Researcher: The target is phosphinothricin N-acetyltransferase.

Target sequence: MIRKAMLADAPAIAKIYEYYVLETTITYEVEPPDAKEMSNRWKNISANYPYLVMEEKGRVIGYAYAARFRERKAFDPTTEVSIYLDKDYCADGRGPMLMKALFKELEAYPYATAVACISSNNEFSAKFCKKVGFHYVGTLENVGYKKNQWLGLAEYTKKLGGWEKHR

Starting minibinder sequence: KEEIISLLKKVKNQKEFQKAAPIVAKYVEENLSGQDKIDGLHFIYALEEYYTKADVNFFISFLEEQ

Predicted structure:
Amino acid sequence: MIRKAMLADAPAIAKIYEYYVLETTITYEVEPPDAKEMSNRWKNISANYPYLVMEEKGRVIGYAYAARFRERKAFDPTTEVSIYLDKDYCADGRGPMLMKALFKELEAYPYATAVACISSNNEFSAKFCKKVGFHYVGTLENVGYKKNQWLGLAEYTKKLGGWEKHR
Amino acid sequence: KEEIISLLKKVKNQKEFQKAAPIVAKYVEENLSGQDKIDGLHFIYALEEYYTKADVNFFISFLEEQ
């Protein structure tokens, strides 16, 4: 089941994200935020953007959200999207299903472009982005450093319905 | 409030939480209002369905802020 995130989801969201912070180069955060910090991030994001969770048998197994892309006003038509699945639930079409639900929620918003930024060595996320309709734009090479390696930031974009509805 | 938090600190599994849930729900319904009441009831529903120690501890922290 895919639904809007709630305050009570914060511990599960933090636990899912903690794995990626500590054990991978998929995110460039190096210190995992706790449930309180994740709840604050959720409150700030969900004030203006969709923030969804995927739940199976009462367990939150993934989350996805849209957020502000850049501060300057000219970037207002663009949103940056993020998705994380519980490490044990990364198969069986769950990622595409959750991201498609996020894009459906975004139809009520005036955004024209979605951006996804992923680690340059993350082949799974690169294939995922293409599967859900993103196209590759380019990589900022060697802009991050984590787990004793230099990492690039691969940039993907997808056209949203807001081109005609931009305010 | 102190009695509810003490009760929750003793919970060690889903069955124990399910036994406590009616008492905790009554407290939330009688003592919280607006979004805080909605959030409190969501915590209880989620924990009745799927218990973790981290979720109970976060719920305790939520109650302590009320």

Modeller: All structures here are computed, and the effects on binding are predicted from those modelled interfaces rather than measured.

Researcher: Can you tell me whether E65→R improves this binder's affinity for the target?

Modeller: No, predicted affinity drops. E65, on the binder's fourth helix, forms a salt bridge with target K36, and the arginine mutant cannot be placed reliably on the target. The likely cause is that the charge reversal turns attraction to the lysine into repulsion. The starting design remains the template, the best design so far, on which the next mutant is built.

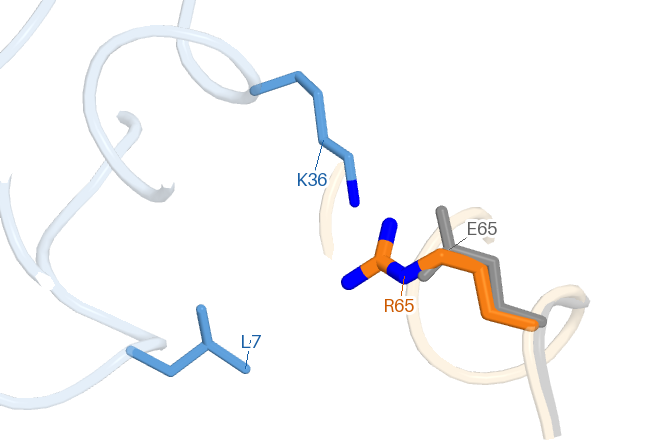
E65→R is laid onto the template's pose near target L7 and K36, with the old side chain gray, the new one orange and target residues blue. Dashes in these pictures mark polar contacts in a single prediction; some don't hold up in repeat predictions, and the text doesn't count them.

Researcher: Is the S33→K mutant a stronger binder, a weaker binder, or no different?

Modeller: No different, by prediction. Position 33 lies in a binder loop, where neither serine nor lysine keeps up a contact with the target, so the added charge appears to have no partner. The template keeps its serine.

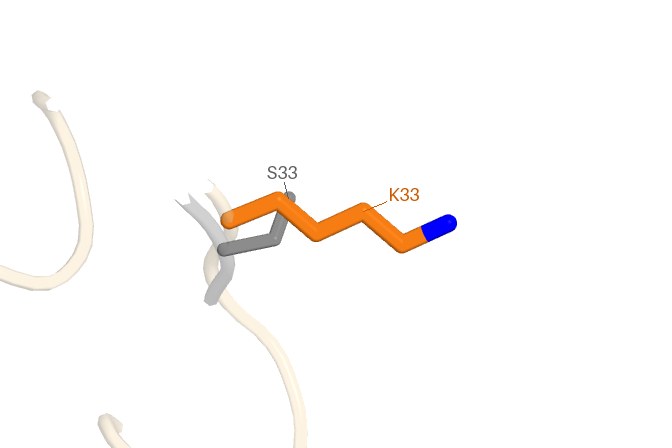
S33→K is shown with no target residue close enough to draw.

Researcher: What does S6→A do to affinity?

Modeller: It is predicted to leave it alone. S6, on the binder's first helix, has no stable contact with the target, so its hydroxyl probably contributes little to binding. The mutant's placement is uncertain, which limits any structural reading, and the mutation is not kept.

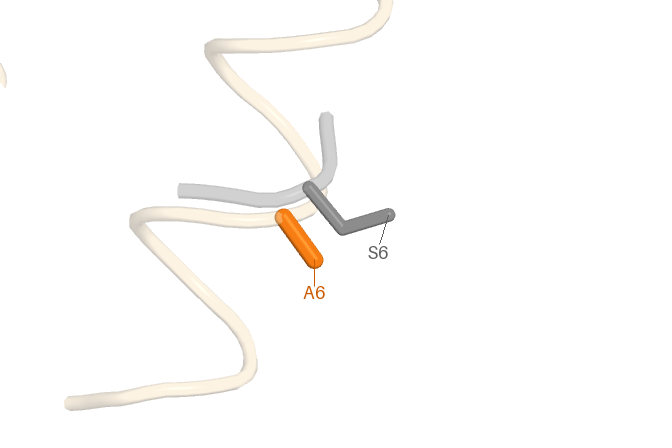
S6→A is shown in close-up, with no target residue within drawing range.

Researcher: Does D39→V make the binder less effective at binding?

Modeller: Yes, less effective in the prediction. D39, on the binder's third helix, rests against target L7. Valine might seem a natural partner for leucine, but the mutant has no dependable bound position. Its branched side chain may fit poorly or suit the helix less well, though the contacts cannot settle that. D39 stays.

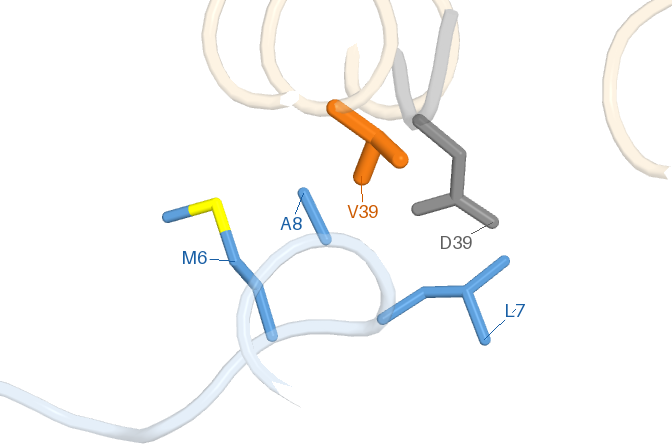
D39→V is shown beside target M6, L7 and A8.

Researcher: Gain, loss or no change from A54→D?

Modeller: No change in predicted affinity. A54, on the binder's fourth helix, only grazes target P11, and the aspartate holds no lasting contact. There seems to be little to lose and no new interaction to gain, so the template is unchanged.

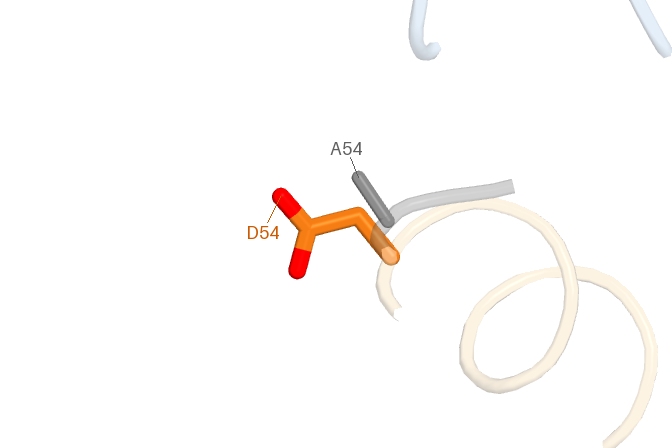
A54→D is shown with no target residue near enough to include.

Researcher: How does the H42→Y mutant bind compared with the template?

Modeller: It is expected to bind about as well. H42, on the binder's third helix, lies against target M6. Tyrosine keeps that contact, reaches target A8 and hydrogen-bonds to target R3, while binder E49 no longer sits close to the like charge of target E55. These changes look favorable, so the contacts do not explain the flat result. The template keeps H42.

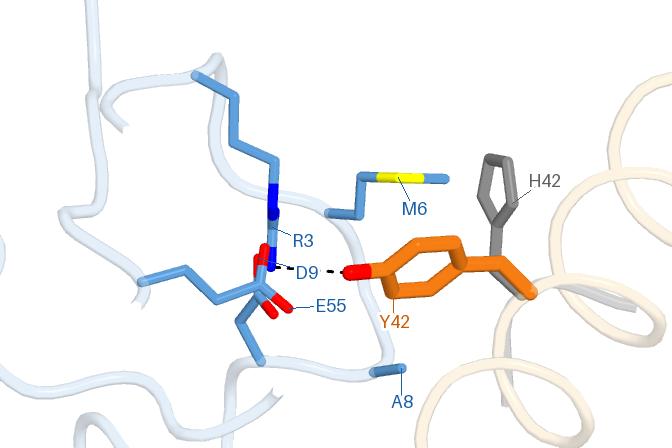
H42→Y is shown among target R3, M6, A8, D9 and E55.

Researcher: Do Y50→H and A54→D together improve affinity?

Modeller: No, computed affinity is steady. At binder loop position 50, histidine lies against target G58 and R59 just as tyrosine does, which suggests the smaller ring can do the same job. Binder position 54 brushes target P11 before and after. Binder E49 loses both its closeness to target E55 and its packing against target G58, changes that may offset each other. Neither mutation is adopted here.

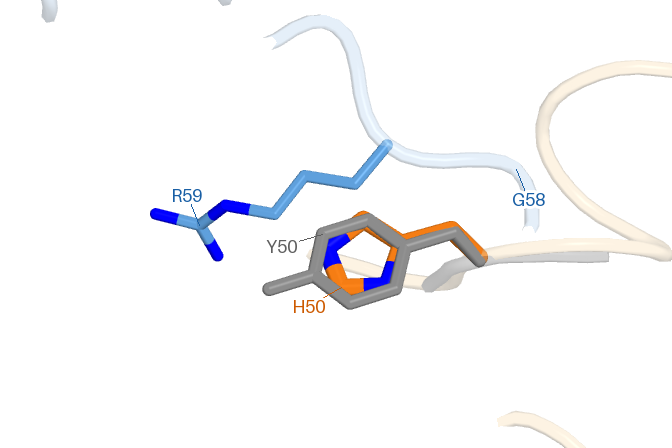
Y50→H is shown next to target G58 and R59.

Researcher: How would you class F43→Y combined with F58→L: stronger, weaker or unchanged?

Modeller: A weaker binder, as modelled. Binder F43, on the third helix, covers target L7 and A8, while binder F58, on the fourth, nestles among target L7, A10, P11 and A35. The mutant has no convincing pose. A hydroxyl at 43 may be unwelcome on this nonpolar patch, and leucine at 58 may underfill it, but the two effects cannot be separated. Both phenylalanines stay.

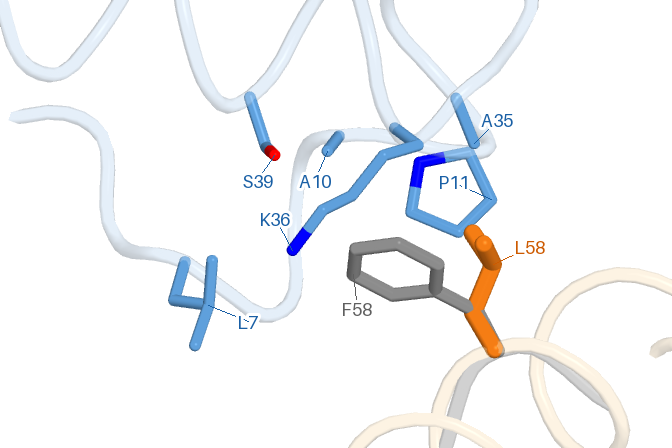
F58→L is laid onto the template's pose among target L7, A10, P11, A35, K36 and S39.

Researcher: What happens to affinity with E65→D?

Modeller: The prediction leaves it about where it is. Aspartate is a carbon shorter than glutamate, yet it preserves the salt bridge with target K36. Taken with the arginine mutant, this suggests that negative charge matters more here than reach. The template keeps E65.

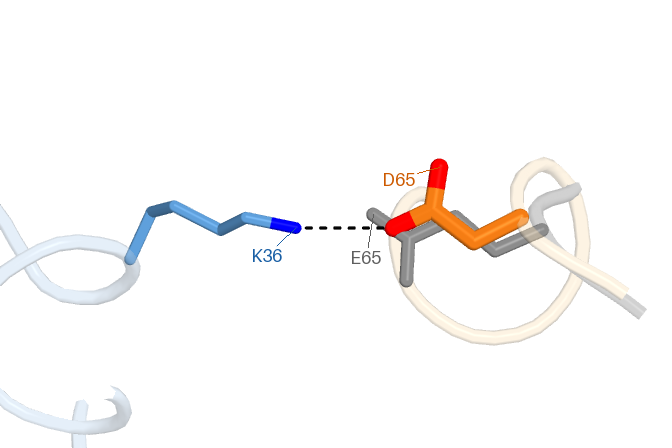
E65→D is shown with target K36.

Researcher: Does pairing F58→Y with F62→V make the binder less effective?

Modeller: Yes, it is predicted to bind less effectively. Both rings project from the binder's fourth helix onto target L7, and F58 also meets target A10, P11 and A35. The mutant's position on the target is unresolved. Adding a polar group at 58 or shrinking the side chain at 62 could spoil the hydrophobic fit, and neither can be blamed alone. The pair is dropped.

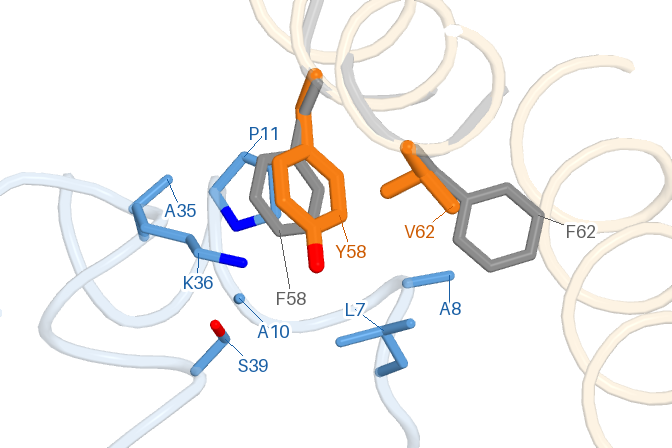
F58→Y and F62→V are laid onto the template's pose near target L7, A8, A10, P11, A35, K36 and S39.

Researcher: Is A46→M a gain, a loss or no change?

Modeller: A predicted gain. A46, on the binder's third helix, makes no sustained contact, whereas methionine reaches target E55 and G58. Its long, flexible side chain probably fills space that alanine leaves empty beside the glycine. Binder E49 also stops packing against target G58 and no longer crowds the negative charge of target E55, which may ease repulsion. This mutant becomes the template.

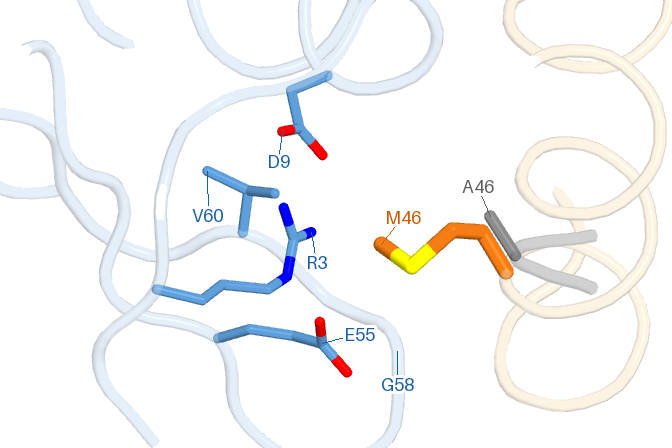
A46→M is shown among target R3, D9, E55, G58 and V60.

Researcher: Describe how a mutant with E49→N and Y50→H binds relative to that template.

Modeller: It is modelled to bind more tightly. E49, on the binder's third helix, only skims target K57 and G58, while asparagine settles against K57. Binder H50 keeps the contact with target R59 and gives up the one with G58, and binder Y45 gains a hydrogen bond to target E55. Removing a negative charge near E55 may help this edge settle, but neither mutation is tested alone. Both enter the template.

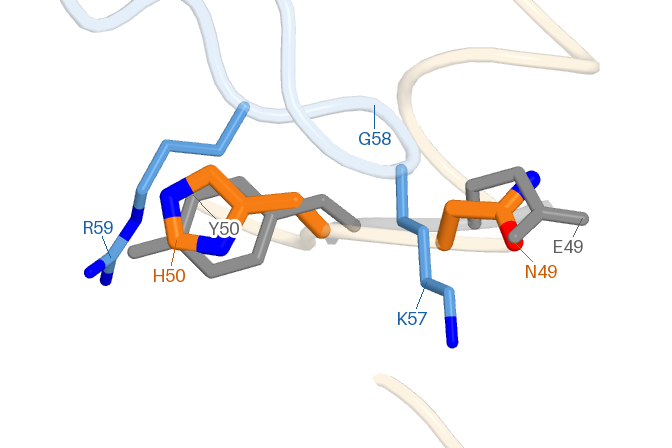
E49→N and Y50→H are shown beside target K57, G58 and R59.

Researcher: Does Y45→T improve affinity?

Modeller: No, predicted affinity drops sharply. Y45, on the binder's third helix, hydrogen-bonds to target E55. Threonine also has a hydroxyl but is presumably too short to reach, and it makes no stable contact. Binder M46 also leaves target E55 and G58 for target A8, so the disturbance seems to spread beyond the lost bond. Y45 stays.

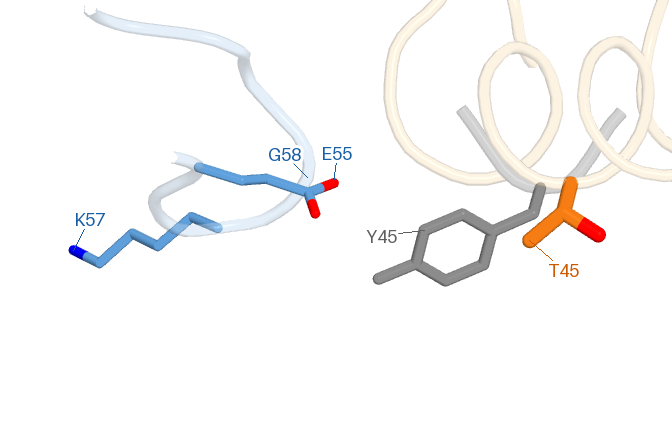
Y45→T is shown with target E55, K57 and G58.

Researcher: Where does I23→K belong: stronger binder, weaker binder or no change?

Modeller: No change is predicted. Position 23 is on the binder's second helix, and neither isoleucine nor lysine engages the target from there. That probably explains why such a large change in chemistry matters so little. The template keeps I23.

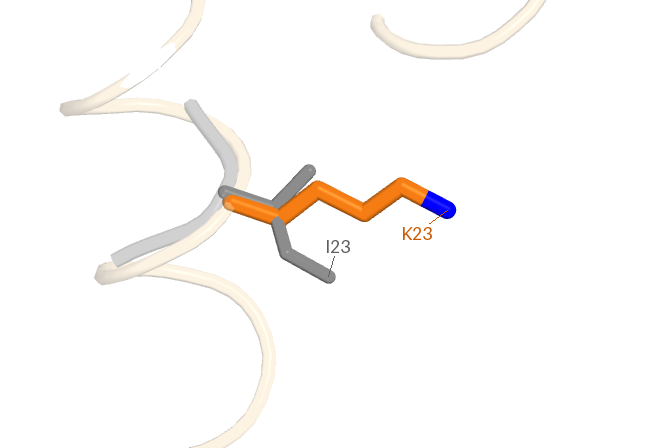
I23→K is shown without target residues, as none is close enough to draw.

Researcher: What does N49→I do to affinity?

Modeller: It greatly reduces the computed affinity. Binder N49 sits against target K57, and with isoleucine no reliable bound arrangement emerges. A small polar amide may suit this charged target loop better than a branched hydrocarbon, although there are no trustworthy new contacts to confirm that. N49 is retained.

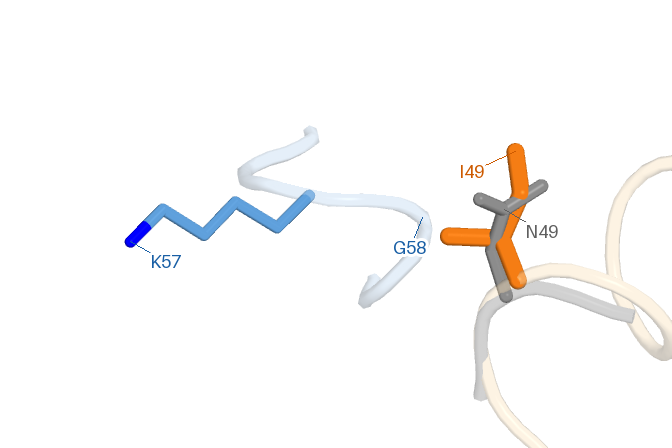
N49→I is shown next to target K57 and G58.

Researcher: Does D55→A leave the binder less effective at binding?

Modeller: No, it is predicted to be more effective. Position 55, on the binder's fourth helix, touches target P11 with either side chain. A methyl group probably suits the nonpolar proline ring better than a carboxylate, which prefers to stay in water. Binder H42 also gains contact with target A8 and binder F58 with target S39, while binder M46 loses its contact with target E55. A55 joins the template.

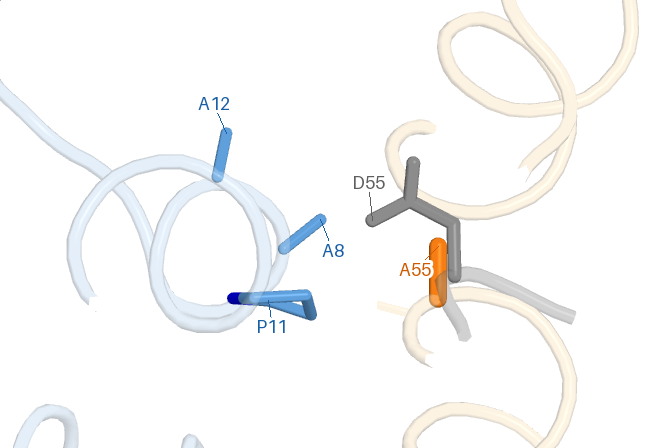
D55→A is shown beside target A8, P11 and A12.

Researcher: Gain, loss or no change from Y45→K?

Modeller: A loss in predicted affinity. In this template, binder Y45 hydrogen-bonds to target E55 and leans on target G58. Lysine could in principle pair with the glutamate, but it forms no persistent contact. Binder M46 loses target G58, and new contacts from binder N49 to target G58 and binder F58 to target K36 apparently do not compensate. As with threonine, the inference is that the site favors a rigid ring holding a hydroxyl at the proper distance. The template keeps Y45.

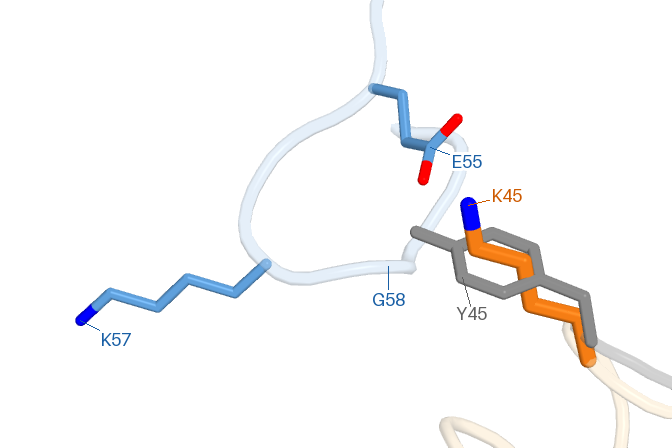
Y45→K is shown near target E55, K57 and G58.

Researcher: How does an A54→D mutant of the current template bind by comparison?

Modeller: It is predicted to bind more tightly. Binder position 54 only grazes target P11 with either residue, and binder F58 loses its contact with target S39, so the contacts do not account for the gain. The same mutation is neutral in the starting design, where its neighbor is D55. An aspartate at 54 may help only once the adjacent negative charge is gone, though the two backgrounds differ elsewhere too. D54 is carried forward.

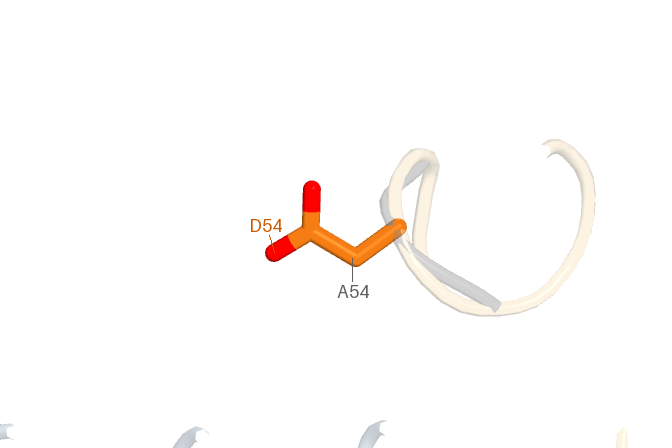
A54→D is shown in close-up, with no target residue near enough to appear.

Researcher: Which design is best overall?

Modeller: That last mutant, which combines A46→M, E49→N, Y50→H, A54→D and D55→A. It is predicted to bind far better than the starting design, and its interface is modelled with confidence.

Final sequence: KEEIISLLKKVKNQKEFQKAAPIVAKYVEENLSGQDKIDGLHFIYMLENHYTKDAVNFFISFLEEQ

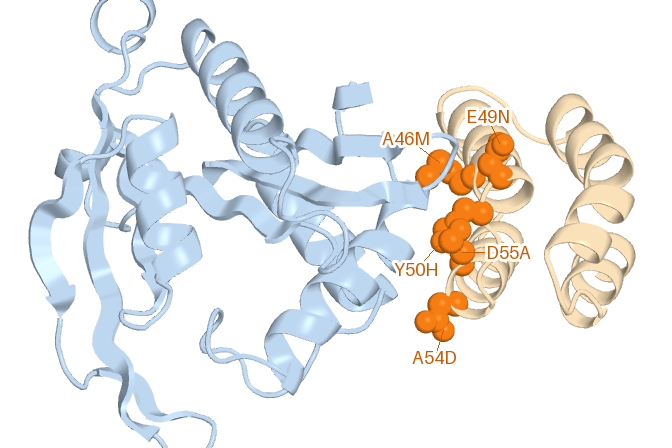
The whole final complex is shown with the target pale blue, the binder pale orange and the side chains that differ from the start as orange spheres.

Researcher: What does this target want from a binder?

Modeller: The predictions favor nonpolar cover for the helical patch formed by target L7, A8, A10, P11 and A35. Binder F43, F58 and F62 supply it, with a small, uncharged A55 against target P11. Around that patch, they favor aspartate over valine at binder position 39, accept histidine or tyrosine at 42 against target M6, and call for an acidic side chain at 65 to pair with target K36.

Along target E55 to R59, they favor tyrosine at binder position 45 for its hydrogen bond and methionine at 46 for its reach. A neutral, polar asparagine at 49 meets target K57, alongside histidine at 50 against target R59. Aspartate at binder position 54 helps only in the later background, for reasons that remain unclear.

The predictions argue against a positive charge at binder position 65, threonine or lysine at 45, isoleucine at 49, and paired mutations that shrink one of the interface phenylalanines while adding a hydroxyl to another. The mutations away from the interface, at binder positions 6, 23 and 33, offer no predicted benefit.